The target is pyrrolidone-carboxylate peptidase from Rhodomicrobium.

Target sequence: MAGANPVRVLVTGFGPFPGVPHNASETLVRLLAMQAASRTAEIELSTAVLPVSWATAHEAAKSAVATFAPDAVLHFGVSRRATAFEIESRAVNISGSRPDAHGHTLPPMPLVRAGAPLLTPTLAPLHLIRALRRANVPAELSRNAGRYLCNALYYRSLAREGDGGPLAAFIHMPVLGDPSLRPRITITEAVDAARILVQAAAEAVLRAKRQTARHGRSGHGNGSQTFHRDGWSGRTLWRERG

Starting minibinder sequence: MKIEVQPNFEDIPEGKREEVRRLVLDSIDVKELVSKLPNQSMGDGTYDIEDYKVDRFLYRELDGNAVVMFKIRKKKS

Structure prediction before any mutation:
């Protein structure tokens, strides 16, 4: 419908850290933000580059979410082991001991005290994977986001989603322009993949909004009926038909 | 070495875009900028070119190929 509010999508990448003075995920989000094709009447896009910092990454992401008020957030990180775009399906509630960009470490401990040991997304990873594969972009499901800042960011974003925040996804991308990879993936192809994922996330948001509006309008609305939940924060979206 | 150039225009009429694109490319030596950038590195810059402000973002791939993106907008007057 003309005049409907655009879906608001936030895309983040990580900045530099020792041994990685130029992070390809930062390059990705900066190029995505500069492309006119990334903006449409249906989707409002914002980008942020997050510090590789145990102390500040979470607060930077939280601030970007508060400022932009997105419906969905897509986080990108680089994995040296990835040979395809890896769509994460789990985040675990534990920090790691690897030093961040400032040399700071944390002991292995829960990211959120008394939080669930594992969180899963409402934004279905298979929906994202199918969108990429239809465009001939190599994509795979991942069940292990690691135990460093990528996993930590993802866990906190899923926790925020469970508290009524934006839908969240984490994408690990391969090293760009690596001629040893089959297929080799360029920054231009990665930016195109990100645009596909933004559109797929917007579709998921619209689907979720229609299902919420239908339940709210139907008048059986309090629904003393049991909702099927993943055992976490009461996300009702996964119960939806469709 | 291949260099992909991607101009992006902000509030510039369609009919002027090719003229502005040529102006920017005549004013900024893209090959020189790429040649100075190590592989897997990025760089940016801001330029005042006639009536336009131009933000330039450059990334050089692991294999030495590069992309250069320009965001081109008219100066406020």
């Amino acid at each position: 419908m003309a005049g409907a509010n655009p879906v608001r999508v936030l895309v983040t990448g990580f900045g530099p850290f020792p041994g990685v003075p130029h992070n390809a995920s930062e390059t990705l989000v900066r190029l995505l933000a500069m492309q006119a094709a990334s903006r449409t009447a249906e989707i409002e896009l914002s980008t942020a580059v997050l510090p590789v910092s145990w102390a500040t990454a979470h607060e930077a992401a939280k601030s970007a979410v508060a400022t932009f008020a997105p419906d969905a957030v897509l986080h990108f990180g680089v994995s040296r082991r990835a040979t395809a775009f890896e769509i994460e399906s789990r985040a675990v509630n534990i920090s790691g001991s690897r030093p961040d960009a400032h040399g700071h470490t944390l002991p292995p401990m829960p990211l959120v005290r008394a939080g669930a040991p594992l969180l899963t997304p409402t934004l279905a990873p298979l929906h994202l994977i199918r969108a990429l594969r239809r465009a001939n972009v190599p994509a795979e499901l991942s069940r292990n986001a690691g135990r460093y800042l990528c996993n930590a960011l993802y866990y906190r974003s899923l926790a925020r989603e469970g508290d009524g925040g934006p839908l969240a996804a984490f994408i690990h991308m391969p090293v760009l322009g690596d001629p040893s990879l089959r297929p080799r993936i360029t920054i231009t192809e990665a930016v195109d993949a990100a645009r596909i994922l933004v559109q797929a996330a917007a579709e998921a948001v619209l689907r979720a909004k229609r299902q919420t509006a239908r339940h709210g309008r139907s008048g059986h609305g309090n629904g003393s009926q049991t909702f099927h939940r993943d055992g976490w924060s009461g996300r009702t979206l996964w119960r939806e038909r469709g | 070495m291949k260099i992909e150039v991607q101009p992006n225009f902000e509030d510039i009429p369609e009919g002027k875009r090719e003229e502005v694109r040529r102006l920017v490319l005549d004013s900024i030596d893209v090959k020189e900028l790429v040649s100075k950038l190590p592989n897997q590195s990025m760089g940016d810059g801001t330029y005042d070119i006639e009536d336009y402000k131009v933000d330039r973002f450059l990334y050089r791939e692991l294999d030495g190929n590069a992309v250069v993106m320009f965001k081109i907008r008219k100066k406020k007057s």

Every structure and every change in binding described here is a computational prediction, and none has been confirmed by measurement.

## Mutant 1: M42L and E61S

As far as predicted binding goes, the pair M42L and E61S is detrimental compared with the starting design, our first reference. M42, on the binder's second strand, rests against target E26 and T27. E61, on the third strand, lies along target G177, T186 and I187 and hydrogen bonds to the I187 backbone. Serine is probably too short to do the same, but the mutant has no reliable modelled pose, and the two replacements cannot be judged separately.

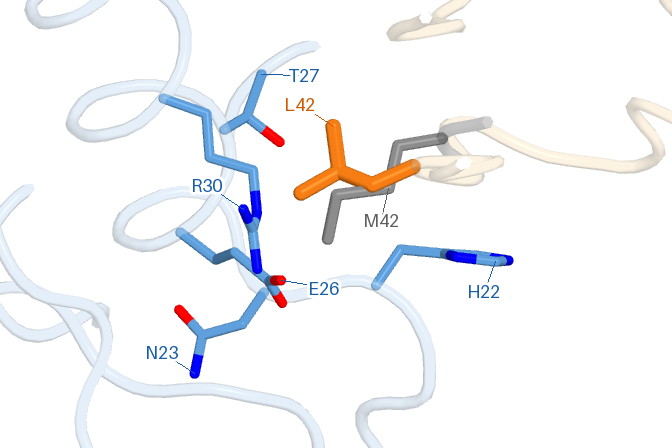
M42L near target H22, E26, T27 and R30, with the old side chain gray, the new one orange and target residues blue. Here and below, any dashes link polar atoms that lie close in one sampled model; the discussion ignores those that don't recur across predictions.

## Mutant 2: Y59L

Predicted binding after Y59L is weaker. Y59, on the binder's third strand, touches both target T27 and I187, bridging two helices that are far apart in sequence. Leucine is shorter and lacks the broad ring, so it may fail to span them. The model cannot place this mutant with confidence, and the reference keeps tyrosine.

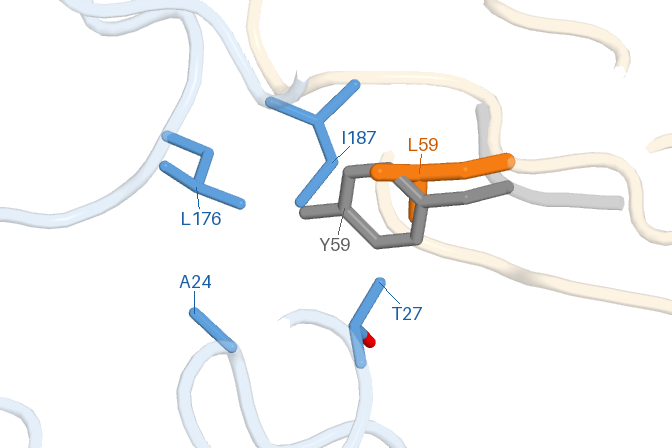
Y59L with target A24, T27, L176 and I187.

## Mutant 3: F57I

Relative to the reference, F57I is predicted to be highly beneficial for binding. On the binder's third strand, F57 covers target T27, R30, L31 and M34 along one helix. Isoleucine keeps R30, L31 and M34 but lets go of T27, and binder M42 loses touch with target E26.

A smaller footprint can evidently be a better one. A compact hydrophobic side chain may settle against the helix more comfortably than a rigid ring, and isoleucine is also well suited to strands. This mutant becomes the reference.

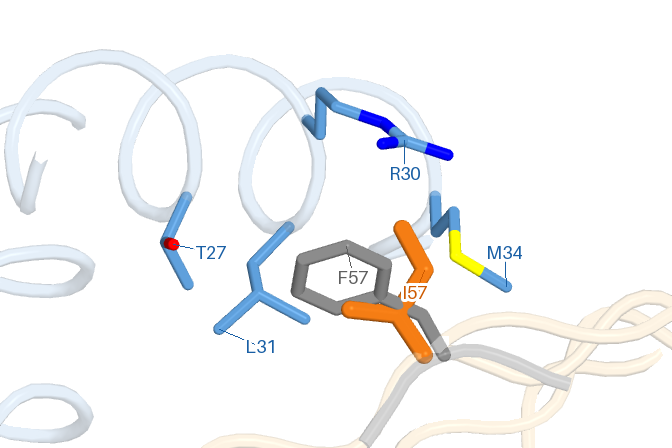
F57I with target T27, R30, L31 and M34.

## Mutant 4: E4D and N8Q

With E4D and N8Q, both on the binder's first strand, the modelled association with the target seems to improve. E4 hydrogen bonds to target T188, whereas the shorter D4 only grazes it. Q8 preserves the hydrogen bond from N8 to the target's A36 backbone and stays against Q35, though it leaves M34. These contacts offer no obvious reason for the gain, and neither replacement can take the credit alone. Both join the reference.

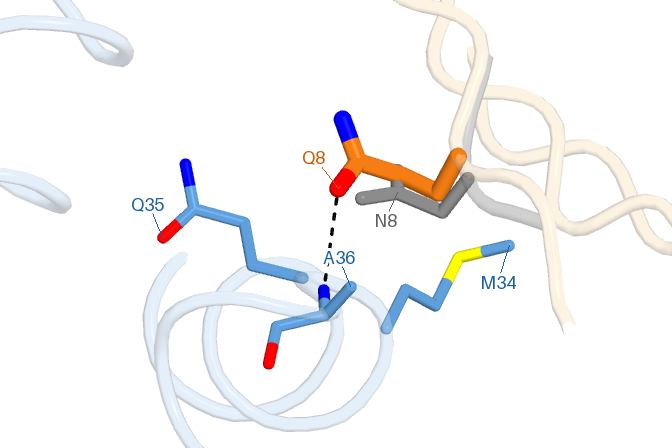
N8Q with target M34, Q35 and A36.

## Mutant 5: E61L

It would seem that E61L leaves predicted affinity much lower. Binder E61 fits against target G177, T186 and I187, with a hydrogen bond to the I187 backbone. A leucine side chain has no polar atoms to offer that backbone, which may be why no dependable pose emerges. Glutamate stays.

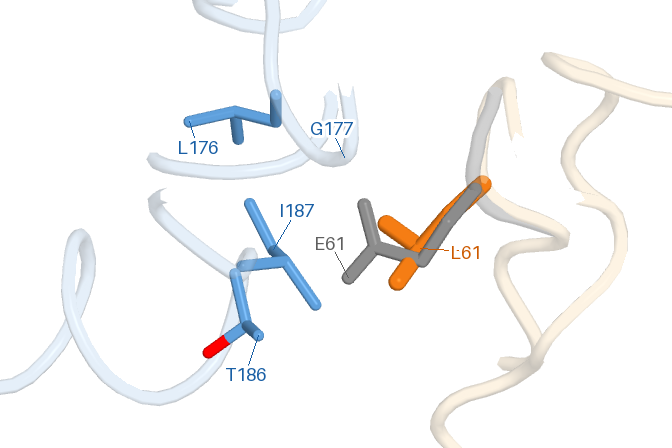
E61L with target L176, G177, T186 and I187.

## Mutant 6: I57L

For predicted binding, I57L is roughly neutral. Leucine meets the same target residues as isoleucine: R30, L31 and M34. Nearby, binder M42 picks up contact with target E26 and a backbone hydrogen bond to H22, with no net benefit. This patch appears to accept either branching pattern in an aliphatic side chain of this size. The reference keeps I57.

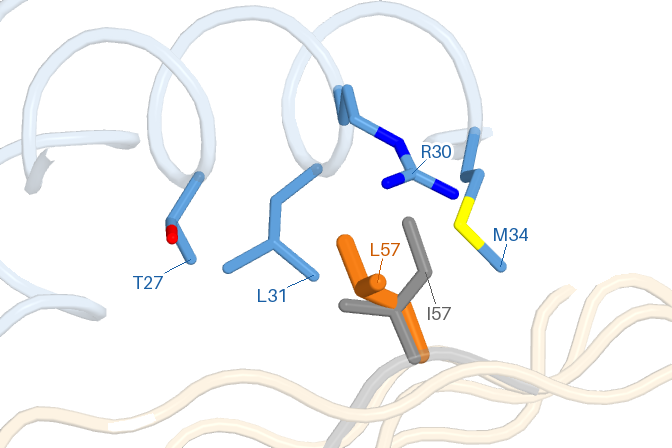
I57L with target T27, R30, L31 and M34.

## Mutant 7: D4G

Computed binding after D4G is about the same. Binder D4 only brushes target T188, and glycine makes no lasting contact, so there is probably little to lose. Elsewhere, the binder loop holding L62 and D63 trades its L62 contact with target G177 for one with V175 and adds backbone hydrogen bonds to L176 and G177. The reference retains D4.

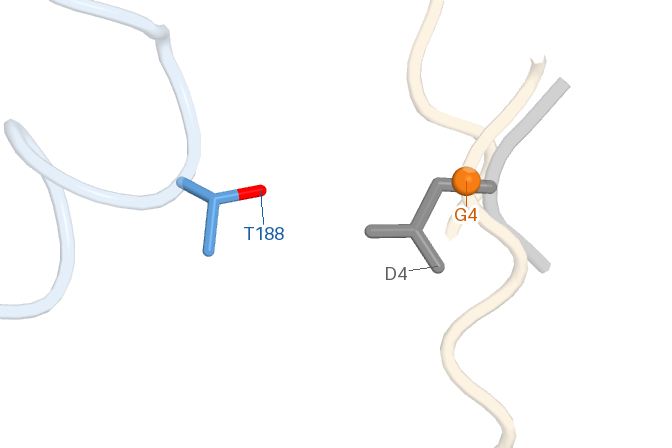
D4G beside target T188.

## Mutant 8: M42W and E61I

Together, M42W and E61I are predicted to be highly detrimental to binding. In the reference, binder M42 leans on target T27 and R30, while E61 hydrogen bonds to the target's I187 backbone. Tryptophan may crowd the first site, and the isoleucine side chain cannot make the bond at the second. With no trustworthy pose and both changes made at once, either could be responsible. Neither is kept.

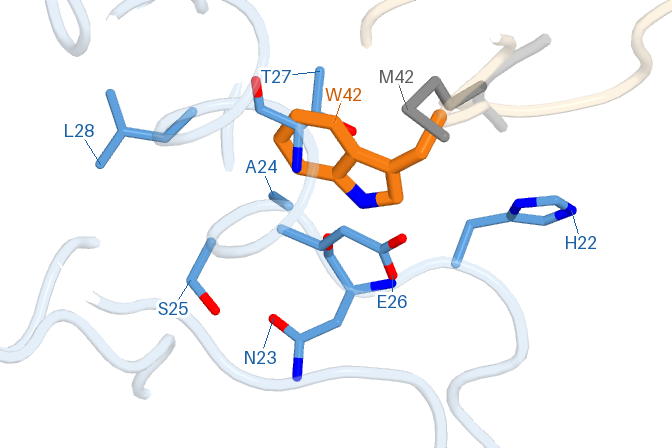
M42W laid onto the earlier design's pose, with target residues H22 through L28.

## Mutant 9: M69I

With M69I, the modelled association seems to deteriorate sharply. M69, on the binder's fourth strand, reaches target L31, M34 and Q35. Isoleucine holds on to L31 and M34 but falls short of Q35, and binder Q8 loses its hydrogen bond to the target's A36 backbone. New backbone bonds from binder L62 and D63 to target L176 and G177 do not compensate.

Methionine's length and flexibility probably matter here, so the isoleucine that suits position 57 is no general answer to this helix. M69 stays.

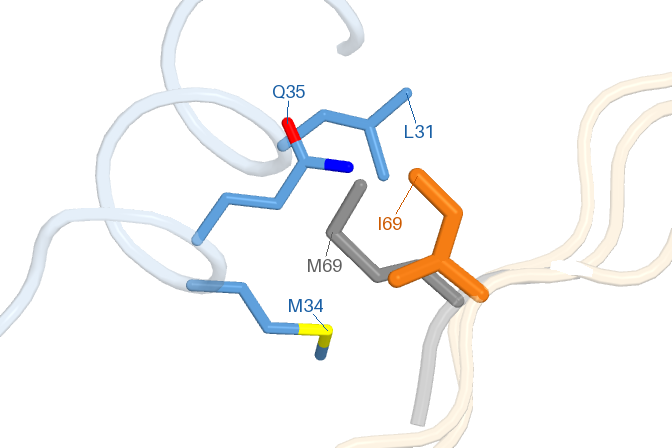
M69I with target L31, M34 and Q35.

## Mutant 10: D55N

D55N appears to leave predicted affinity about where it was. This position on the binder's third strand has only glancing contact with target M34, whether acid or amide, so its charge probably matters little. Small shifts elsewhere, including a hydrogen bond from binder D4 to target T188, bring no overall gain. The reference is unchanged.

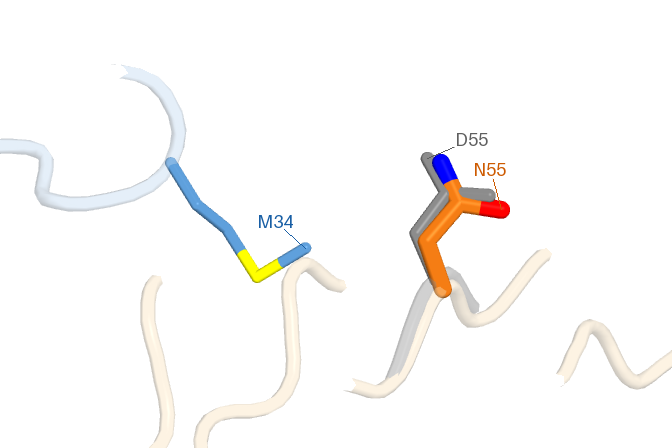
D55N beside target M34.

## Mutant 11: I57Y

As far as computed binding goes, I57Y is strongly detrimental. Tyrosine keeps isoleucine's contacts with target R30, L31 and M34, and also reaches and hydrogen bonds to T27. Binder M42, meanwhile, loses its contact with T27. As with the original phenylalanine, the ring may be too bulky for this spot, a cost the added hydrogen bond does not seem to repay. I57 remains.

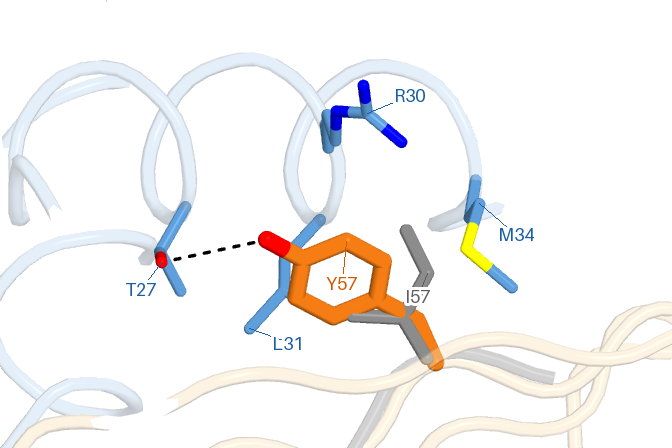
I57Y with target T27, R30, L31 and M34.

## Mutant 12: E61D

Predicted binding after E61D is much weaker. Aspartate carries the same charge as glutamate on a side chain one carbon shorter. It still touches target G177 and forms a salt bridge with R184, but gives up T186, I187 and the hydrogen bond to the I187 backbone. Charge alone is apparently not enough: the carboxylate must also reach the right place. The reference keeps E61.

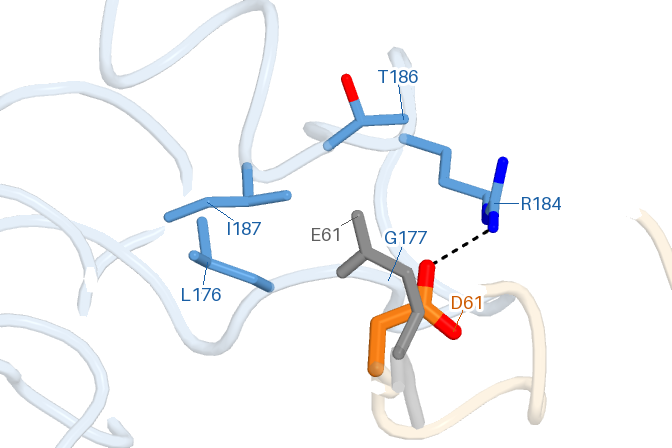
E61D with target L176, G177, R184, T186 and I187.

## Mutant 13: E61N

Relative to the reference, E61N is expected to be very detrimental to binding. Asparagine preserves contact with target G177 and T186 and even the hydrogen bond to the I187 backbone. It no longer nestles against I187, however, and binder Q6 loses its hydrogen bond to target T188.

So the bond to I187 cannot be the whole story. Glutamate's combination of length and charge is the likelier explanation, and it stays.

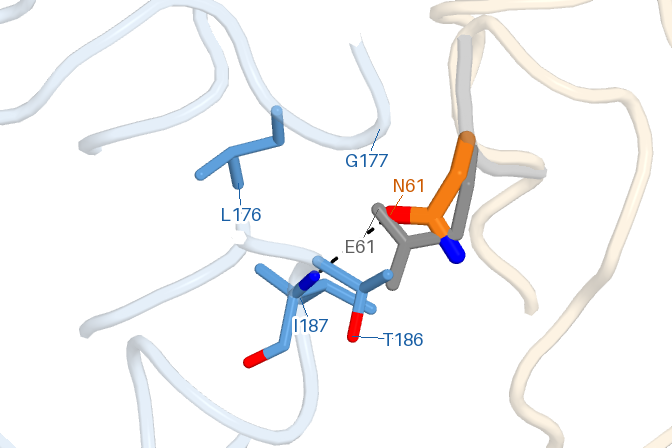
E61N, with the old binder laid onto the new pose, near target L176, G177, T186 and I187.

## Mutant 14: M42A

With M42A, the modelled association seems to improve. Methionine lies against target T27 and R30. Alanine instead sits against H22, in a target loop, and hydrogen bonds to it through the backbone. Binder Y59 gains target A24, D4 bonds to T188, and E61 exchanges its close contact with I187 for L176, while L62 leaves G177.

Removing a long side chain may let the binder settle more snugly. That would fit the setbacks with leucine and tryptophan here, although both came with changes at position 61. This mutant becomes the reference.

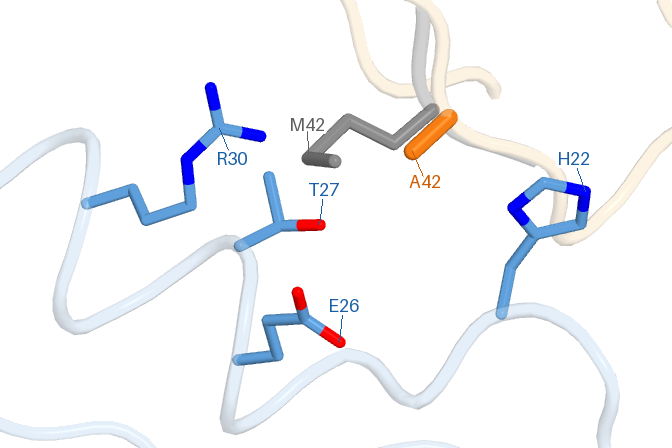
M42A with target H22, E26, T27 and R30.

## Mutant 15: Q6H and Q8W

It would seem that Q6H and Q8W together leave predicted affinity far lower. On the binder's first strand, Q6 hydrogen bonds to target T188, which histidine hardly reaches. Q8 touches target M34 and Q35 and bonds to the A36 backbone, while tryptophan retains only Q35. Binder D4 also loses its bond to T188. Flexible amides probably serve these polar partners better than rings, though the blame cannot be divided. Both glutamines stay.

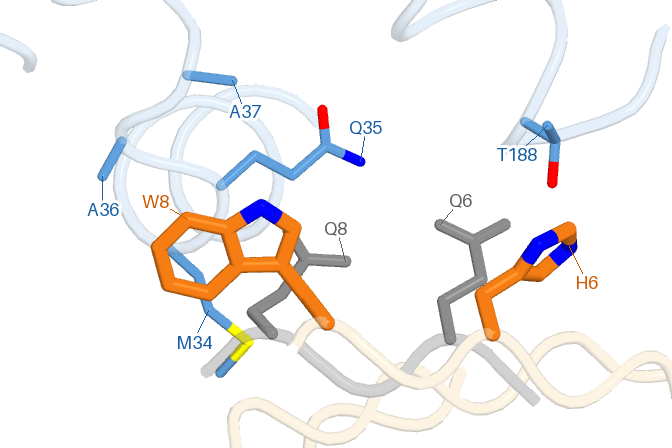
Q8W and Q6H with target M34, Q35, A36, A37 and T188.

## Mutant 16: L62V

For predicted binding, L62V is detrimental. L62 sits in the loop after the binder's third strand, touching target V175 and D178 and making a backbone-to-backbone hydrogen bond with L176. Valine keeps that bond and the D178 contact but misses V175. Leucine's extra reach toward this hydrophobic neighbour plausibly makes the difference, and L62 is retained.

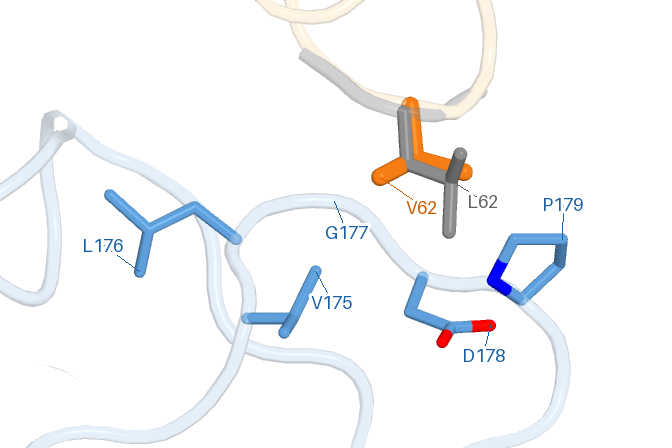
L62V with target V175, L176, G177, D178 and P179.

## Mutant 17: I57F

Computed binding after I57F is far weaker. The restored phenylalanine adds target T27 to R30, L31 and M34, and binder E61 regains close contact with I187. But binder Y59 loses target A24, E61 loses L176, and K71 loses M34. The ring seems to disturb the fit across the wider interface, and the preference for isoleucine holds in this newer background. I57 stays.

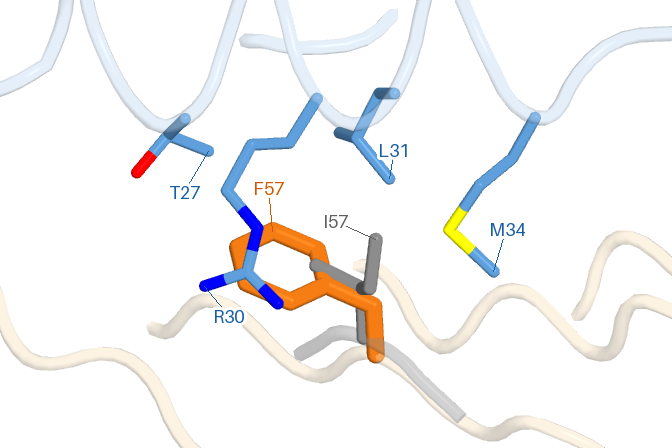
I57F with target T27, R30, L31 and M34.

## Mutant 18: E61S and F70H

Relative to the reference, E61S with F70H is predicted to be detrimental to binding. Serine touches only target L176, giving up glutamate's contacts with G177 and T186 and its hydrogen bond to the I187 backbone. F70, on the binder's fourth strand, merely skims target M34, and histidine has no consistent contact. The lost contacts point toward E61S, but an effect of F70H on the binder's own fold cannot be excluded. Neither is kept.

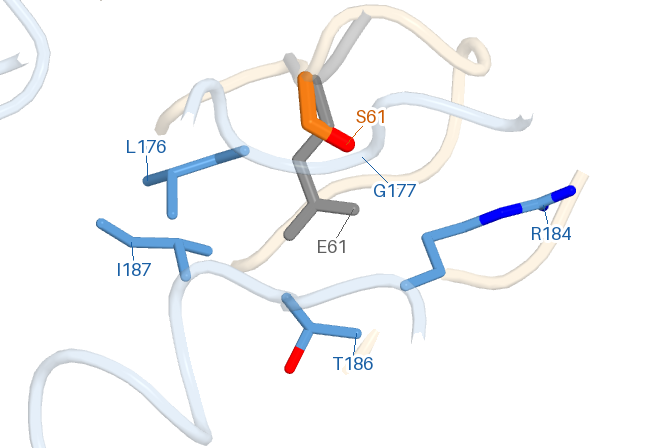
E61S with target L176, G177, R184, T186 and I187.

## The final design

The best design overall is mutant 14, which carries E4D, N8Q, M42A and F57I. It has a confidently modelled interface and is predicted to bind far better than the starting design.

Final sequence: MKIDVQPQFEDIPEGKREEVRRLVLDSIDVKELVSKLPNQSAGDGTYDIEDYKVDRILYRELDGNAVVMFKIRKKKS

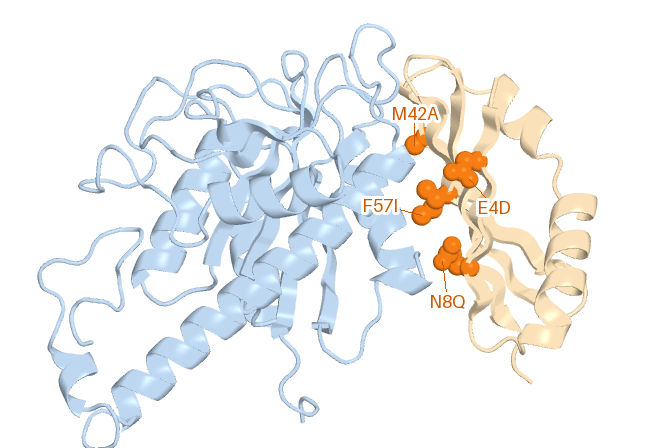
The whole final complex, with the target pale blue, the binder pale orange and side chains that differ from the start as orange spheres.

## What this target wants

Against the target helix bearing R30, L31 and M34, the predictions favor isoleucine or leucine at binder position 57 and a long, flexible methionine at 69 that also reaches Q35. They favor a small alanine at 42, beside target H22, and tyrosine over leucine at 59, bridging target T27 and I187.

Along the target stretch from V175 to T188, they favor glutamate at binder position 61, which no tested replacement matches, and leucine at 62 to reach V175. The glutamines at binder positions 6 and 8 supply hydrogen bonds to target T188 and the A36 backbone, while positions 4 and 55 tolerate the changes tried. Binder D44 and D63 form salt bridges with target R30 and R184, though their importance is untested.

The predictions argue against aromatic rings at 57, rings at 6 and 8 together, shorter branched side chains at 62 and 69, and shortening or removing the acid at 61. Across this surface, they reward side chains of the right size and reach more consistently than they reward extra contacts.